Student: The target is a DUF5753 domain-containing protein from Streptomycetaceae: MNTNPPQPEQLVSEVKAGPGGAMTDEVGIITGDLPVATRLLPDGRAHIAIQYTDADEWYTLTGSPVPVPPEGLVTLHEQIVERVRRGGGAEAQR

The starting design is a 64-residue minibinder: PPRRKRARRKHPPEILSREQYREFLEWLRELARQGDRSAATAAARGQPTWDDWNDFLDYLEERA

In silico complex, binder last:
């Protein structure tokens, strides 16, 4: 019997970052075609990871983790994608 | 630093440090002080245009 907890729900979209890109905790601003992953955490918050073209590791979008709104993880993910698409040093909460 | 006439960019840097991004915002504010209306709008909204962004990346390359 597999008793492992279920894999956390995760949404991934590739986003063309707007001018000024997205801000990450590890490396600063990244730009280009950026995969964005929003993963539900066990505590009910969401972790937002972002990767740049040709990287083989994921970075933390600054401001992550964030509360999941009552509308759910999909709504949050869409908000994050739109912020990254807009650019301007996008962060998880602004 | 003055706005440069934009040349076709081959490969803009994909990573800027947090400090370089702050420098970009200061660069926009300086252009706004000099009367550049696009830079004034970008700085006020926190949303640069592609022209602003690419001009700054060109500035960084030529300064290096």
């Amino acid at each position: 019997m597999n008793t492992n907890p279920p894999q956390p729900e995760q949404l991934v979209s590739e986003v063309k970052a707007g001018p000024g890109g997205a801000m990450t905790d590890e490396v600063g601003i990244i730009t280009g075609d950026l995969p964005v992953a929003t993963r539900l955490l066990p505590d009910g918050r969401a972790h937002i990871a972002i990767q740049y073209t040709d990287a083989d590791e994921w970075y933390t979008l600054t401001g992550s983790p964030v509360p999941v709104p009552p509308e759910g993880l999909v709504t949050l993910h869409e908000q994050i994608v739109e912020r990254v698409r807009r650019g301007g040093g996008a962060e998880a909460q602004r | 630093p003055p706005r440069r006439k934009r040349a076709r960019r081959k490969h803009p840097p994909e990573i800027l440090s947090r400090e370089q991004y702050r420098e970009f915002l200061e660069w926009l504010r300086e252009l706004a002080r000099q009367g550049d209306r696009s830079a004034a709008t970008a700085a006020a909204r926190g949303q640069p245009t592609w022209d602003d962004w690419n001009d700054f990346l060109d500035y960084l390359e030529e300064r290096a």

Where do they meet?

Tutor: Mostly on target loops. Binder residues 14 to 16 run alongside the target's Ile29 and Thr31, and the first helix sets Arg18 and Tyr21 against target Met23. The binder's Pro48, Trp50 and Trp53 gather around target Pro19. Every structure and binding verdict here comes from computation rather than experiment.

Student: How does R18M affect the favourability of binding?

Tutor: It is predicted to fall sharply. Binder Arg18 rests against target Met23 and hydrogen-bonds to target Thr62, whereas the variant has no reliable placement. Methionine keeps a long chain but lacks the charged, hydrogen-bonding tip, which probably matters.

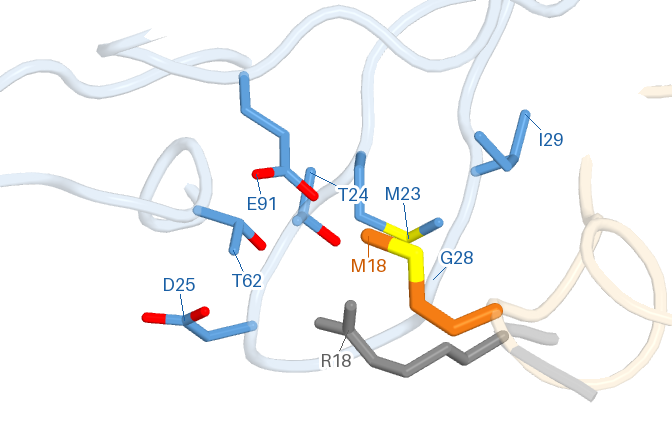
R18M near target Met23, Asp25 and Thr62, with the old side chain gray, the new one orange and target residues blue. Each close-up shows one of several predicted models, with close polar atoms joined by dashes; the text follows the consensus of the predictions, so the two can differ.

Student: Where does I15L land relative to the running best?

Tutor: On par in the predictions, so it is not kept. Binder Ile15 nestles against target Val27 and Tyr52. Leucine trades that for a backbone hydrogen bond with target Ile29, while the neighbouring backbone bond to target Thr31 disappears. Gains and losses seem to cancel.

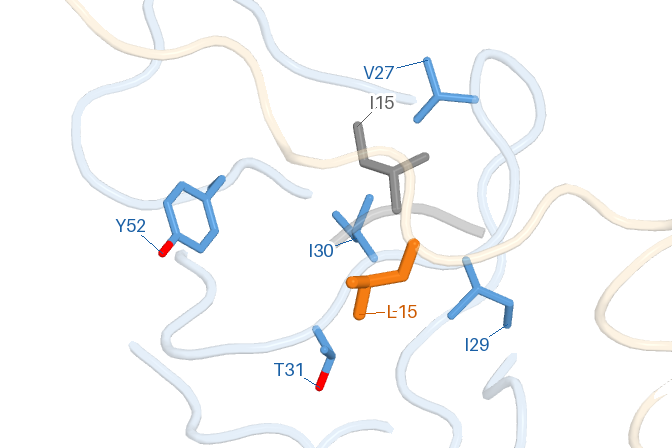
I15L beside target Val27, Ile29 and Tyr52.

Student: What should P48L+W50I do to target engagement?

Tutor: Much weaker engagement is expected, with no dependable binding mode. Both original residues lean on target Pro19, and Trp50, in the binder's third helix, also covers target Ala17 and Gly18. This candidate alone cannot separate the replacements.

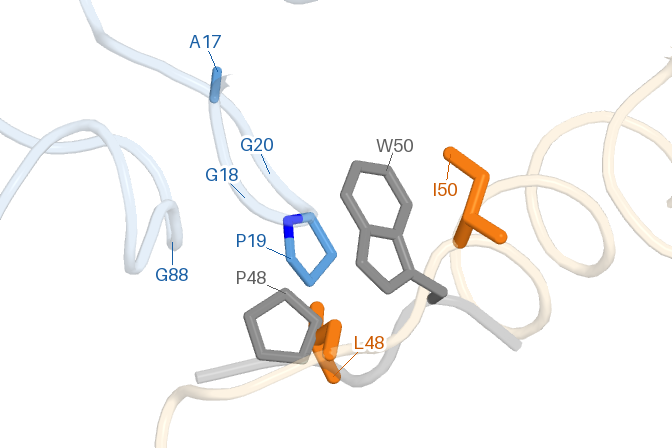
P48L+W50I near target Ala17, Gly18, Pro19 and Gly88.

Student: Will P48V+W53L let the binder engage more strongly?

Tutor: No, far less strongly as modelled, and its position becomes uncertain. Binder Trp53 spans target Pro19, Gly20, Ile29 and Thr31. Leucine may be too small for that surface, though the valine could also contribute.

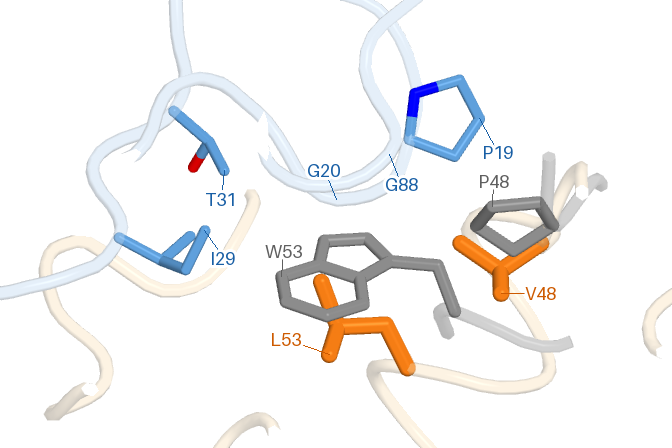
P48V+W53L near target Pro19, Gly20, Ile29 and Thr31.

Student: Is L16F+P48N a gain-of-binding candidate?

Tutor: No, a large loss is predicted, without a convincing complex. Binder Leu16 pairs its backbone with target Ile29, and Pro48 lies against target Pro19 and Gly88. Added bulk or a looser, more polar loop could be responsible.

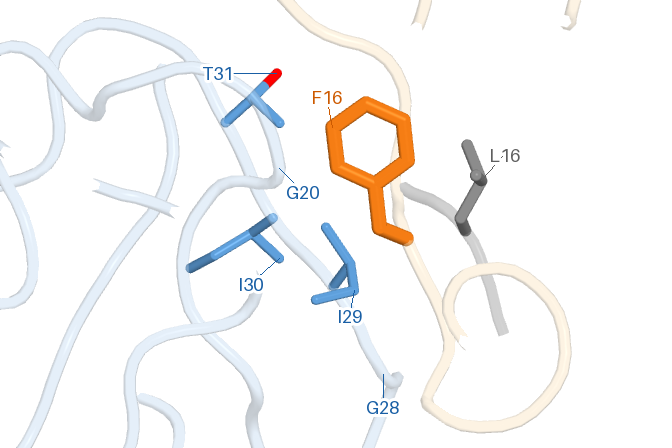
L16F beside target Gly28, Ile29 and Ile30.

Student: How does E14F+I15V affect the thermodynamics of binding?

Tutor: Computed favourability is about unchanged, so neither is kept. Valine preserves the packing on target Val27 and Tyr52. Phenylalanine only grazes the target and loses the backbone bond to its Thr31. New contacts elsewhere, including a salt bridge from binder Arg18 to target Glu91, may compensate.

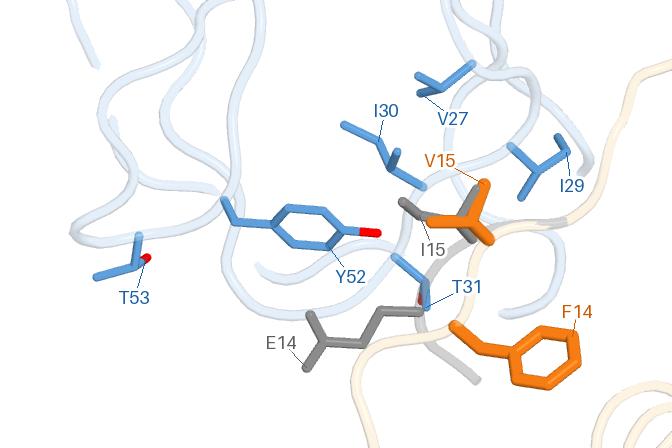
E14F+I15V near target Val27, Thr31 and Tyr52.

Student: Where does Y21S rank against the running best?

Tutor: Below it, by prediction. Binder Tyr21 lays its ring against target Met23 and Ile29 and hydrogen-bonds to the backbone of target Gly88 and Gly89. Serine's hydroxyl probably cannot reach that far, and no clear docking emerges.

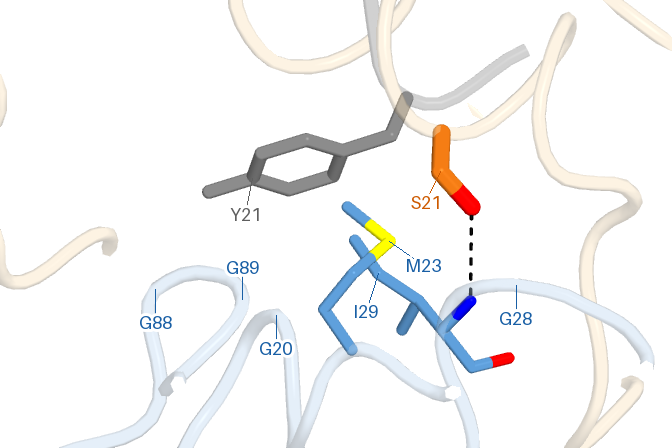
Y21S among target Met23, Ile29, Gly88 and Gly89.

Student: What is the predicted consequence of P48L alone?

Tutor: Probably no change in engagement, and proline stays. Leucine still touches target Pro19 and Gly88, although binder Gln47 loses contact with target Arg86. That tolerance points to W50I as the likelier problem in the earlier pair.

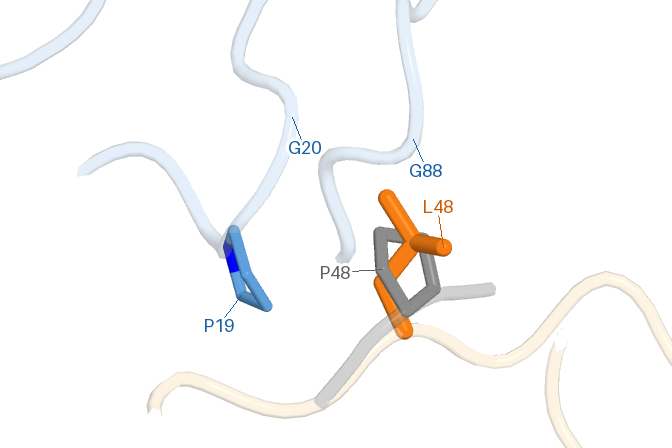
P48L beside target Pro19, Gly20 and Gly88.

Student: Will Y21V strengthen engagement?

Tutor: No, it is expected to weaken it greatly, leaving no settled pose. Neither a small polar residue nor a small hydrophobic one replaces binder Tyr21, suggesting that its reach between target loops matters.

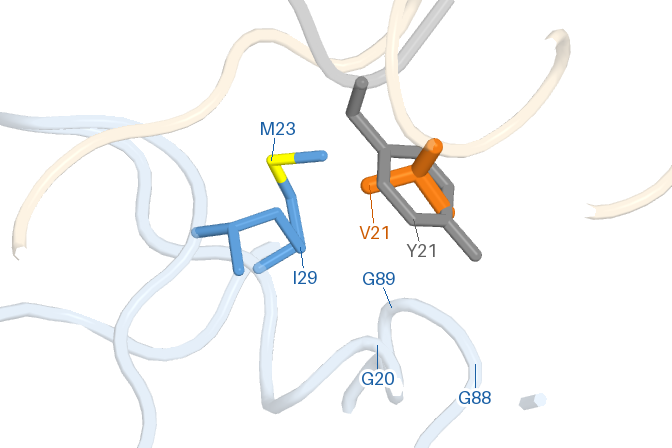
Y21V among target Met23, Ile29, Gly88 and Gly89.

Student: Does Y21S+W53Y count as a gain of binding?

Tutor: No, it loses predicted binding and cannot be placed reliably. Y21S already does that alone, so we cannot tell whether tyrosine can cover target Pro19 as binder Trp53 does.

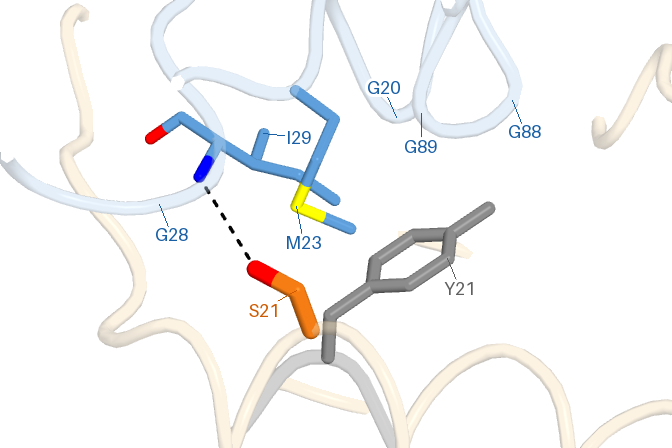
Y21S near target Gly20, Met23, Ile29 and Gly89.

Student: What happens to binding favourability with R18T+T49F?

Tutor: It drops steeply in the modelling, with no trustworthy arrangement. Threonine is probably too short for arginine's bond to target Thr62. Binder Thr49, in a loop, only brushes target Pro19, and its replacement's share is unclear.

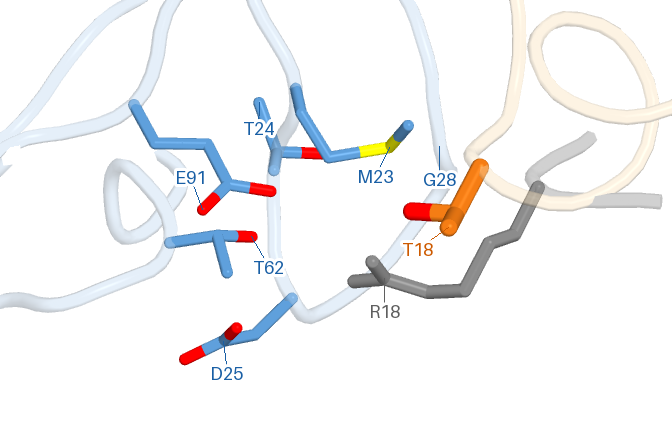
R18T near target Met23, Asp25 and Thr62.

Student: Where does R18V land?

Tutor: Far below the running best, with no credible predicted pose. Valine offers neither arginine's length along target Met23 nor its hydrogen bond to target Thr62. As with methionine, hydrophobicity alone seems insufficient.

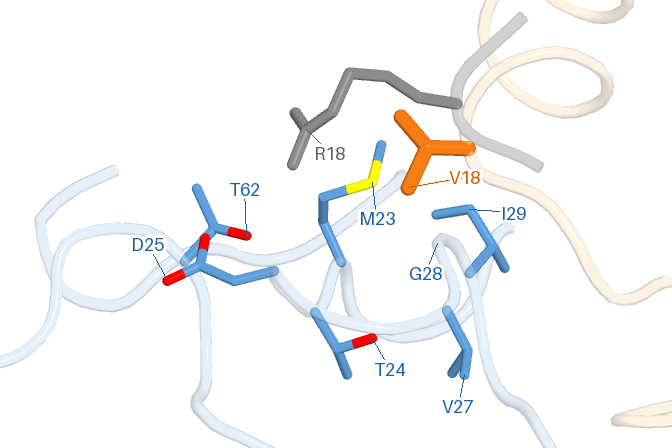
R18V near target Met23, Val27 and Thr62.

Student: What would T49W do to engagement?

Tutor: Much weaker engagement is predicted, and the docking becomes doubtful. Binder Thr49 has little contact to lose, so a large ring may instead crowd the target's Pro19 loop or distort the binder's own.

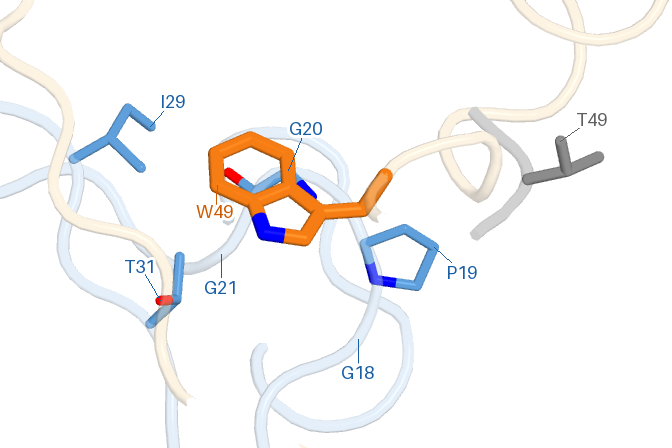
T49W beside target Gly18, Pro19 and Gly20.

Student: Will E14V let the binder engage more strongly?

Tutor: Yes, far more strongly by prediction, and it becomes the running best. Valine keeps glutamate's backbone pairing with target Thr31 and adds packing and further hydrogen bonding there. Binder Pro13 also settles against target Gly32 and Tyr52, with a backbone hydrogen bond to the latter. Beta-branched valine favours an extended backbone, which may align this stretch.

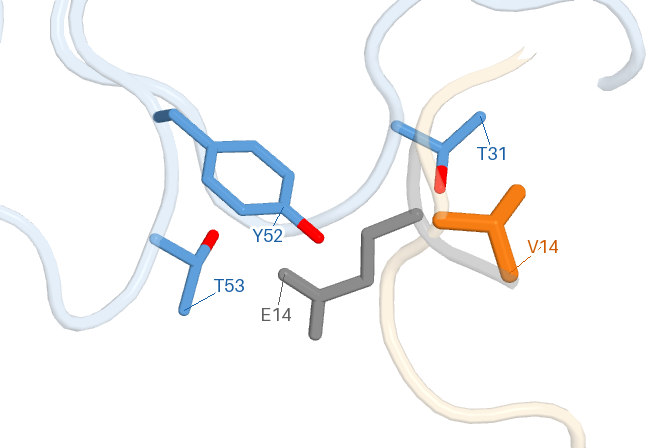
E14V beside target Thr31, Tyr52 and Thr53.

Student: With Val14 carried forward, is R45T a gain of binding?

Tutor: No, it is computed to be neutral and is not kept. Neither residue at this spot in the binder's second helix touches the target consistently.

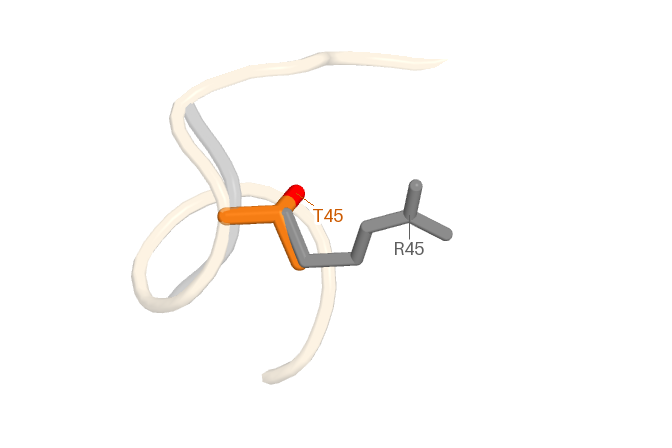
R45T, with no target residue close enough to draw.

Student: How does I15Y affect the favourability of binding?

Tutor: The prediction goes far down. Tyrosine retains isoleucine's contact with target Val27 but not Tyr52, and binder Pro13 loses its packing on target Gly32 and Thr53 and its bond to target Tyr52. The ring is plausibly too bulky where smaller aliphatic residues fit.

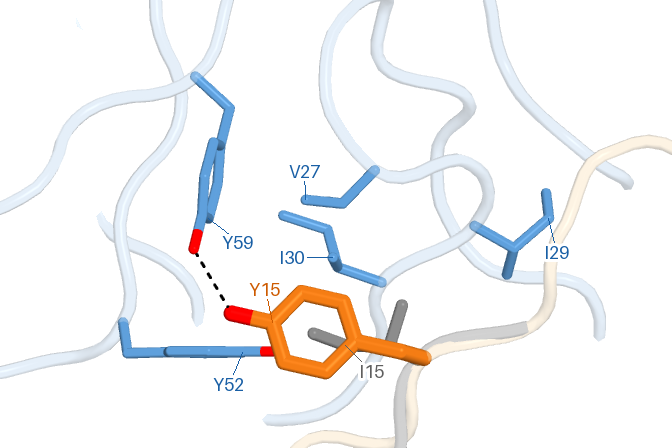
I15Y near target Val27, Tyr52 and Tyr59.

Student: Where does L25Q+D52N stand against the running best?

Tutor: Above it in the predictions, so both are carried forward. These positions, in the binder's first and third helices, make no lasting target contact before or after. Contacts do not explain the gain, and neither replacement can take sole credit.

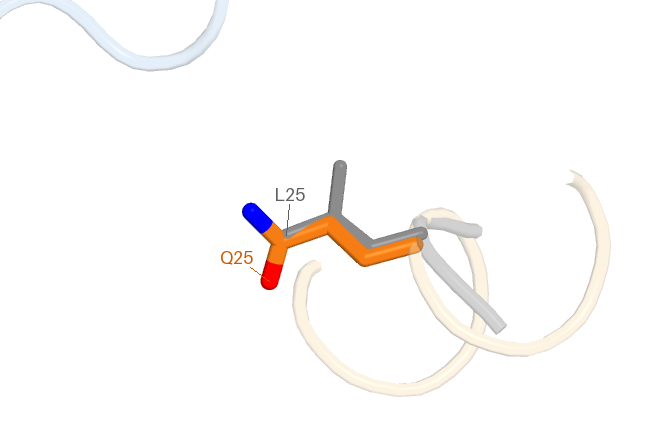
L25Q, with no target residue near enough to show.

Student: What do you predict for L16P+R18Y?

Tutor: Probably much weaker engagement, with no well-defined complex. Proline lacks the amide hydrogen that binder Leu16 may use in pairing with target Ile29. Tyrosine cannot reproduce the salt bridge binder Arg18 now makes with target Asp25. Either could account for the loss.

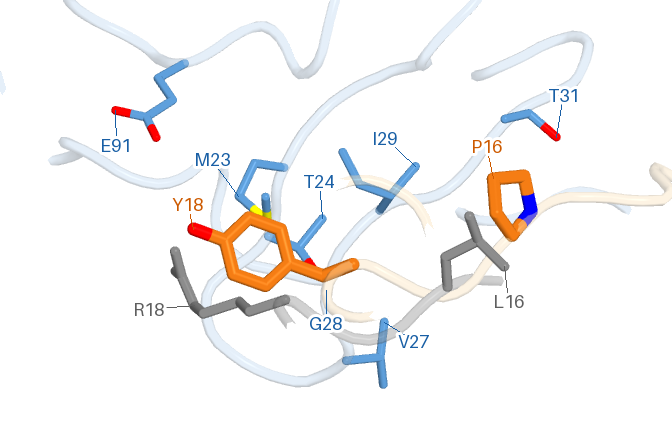
L16P+R18Y near target Met23, Ile29 and Thr31.

Student: Which design is best overall?

Tutor: E14V+L25Q+D52N, which ranks far above the start and has a confidently predicted interface: PPRRKRARRKHPPVILSREQYREFQEWLRELARQGDRSAATAAARGQPTWDNWNDFLDYLEERA

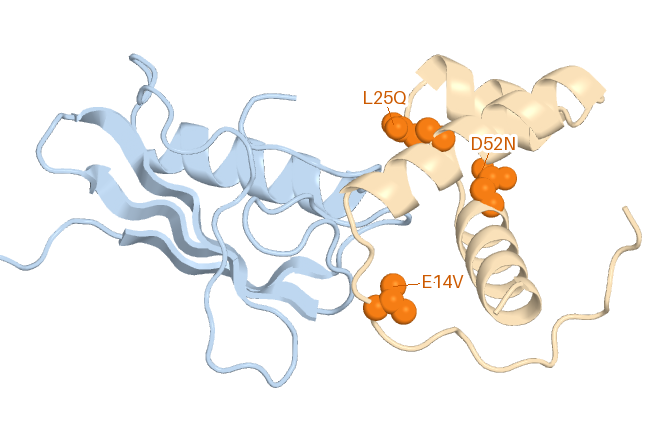
The final complex, with the target pale blue, the binder pale orange and side chains that differ from the start as orange spheres.

Student: What does this target want from a binder?

Tutor: The predictions favour a stretch that pairs its backbone with target Ile29 and Thr31, with valine at binder position 14, a modest aliphatic residue at 15 and Pro13 against target Tyr52. They favour the binder's long, charged Arg18 reaching target Asp25 and Thr62, and its Tyr21 combining ring packing with hydrogen bonds to the target backbone.

Around target Pro19, the binder's broad Trp50 and Trp53 look worth keeping, though that evidence comes from paired replacements, and position 48 accepts proline or leucine. Binder Gln25 and Asn52 are favoured together, for unclear reasons. The predictions argue against swapping Arg18 for uncharged residues, shrinking Tyr21, placing large rings at 15 or 49 and, less certainly, putting proline at 16.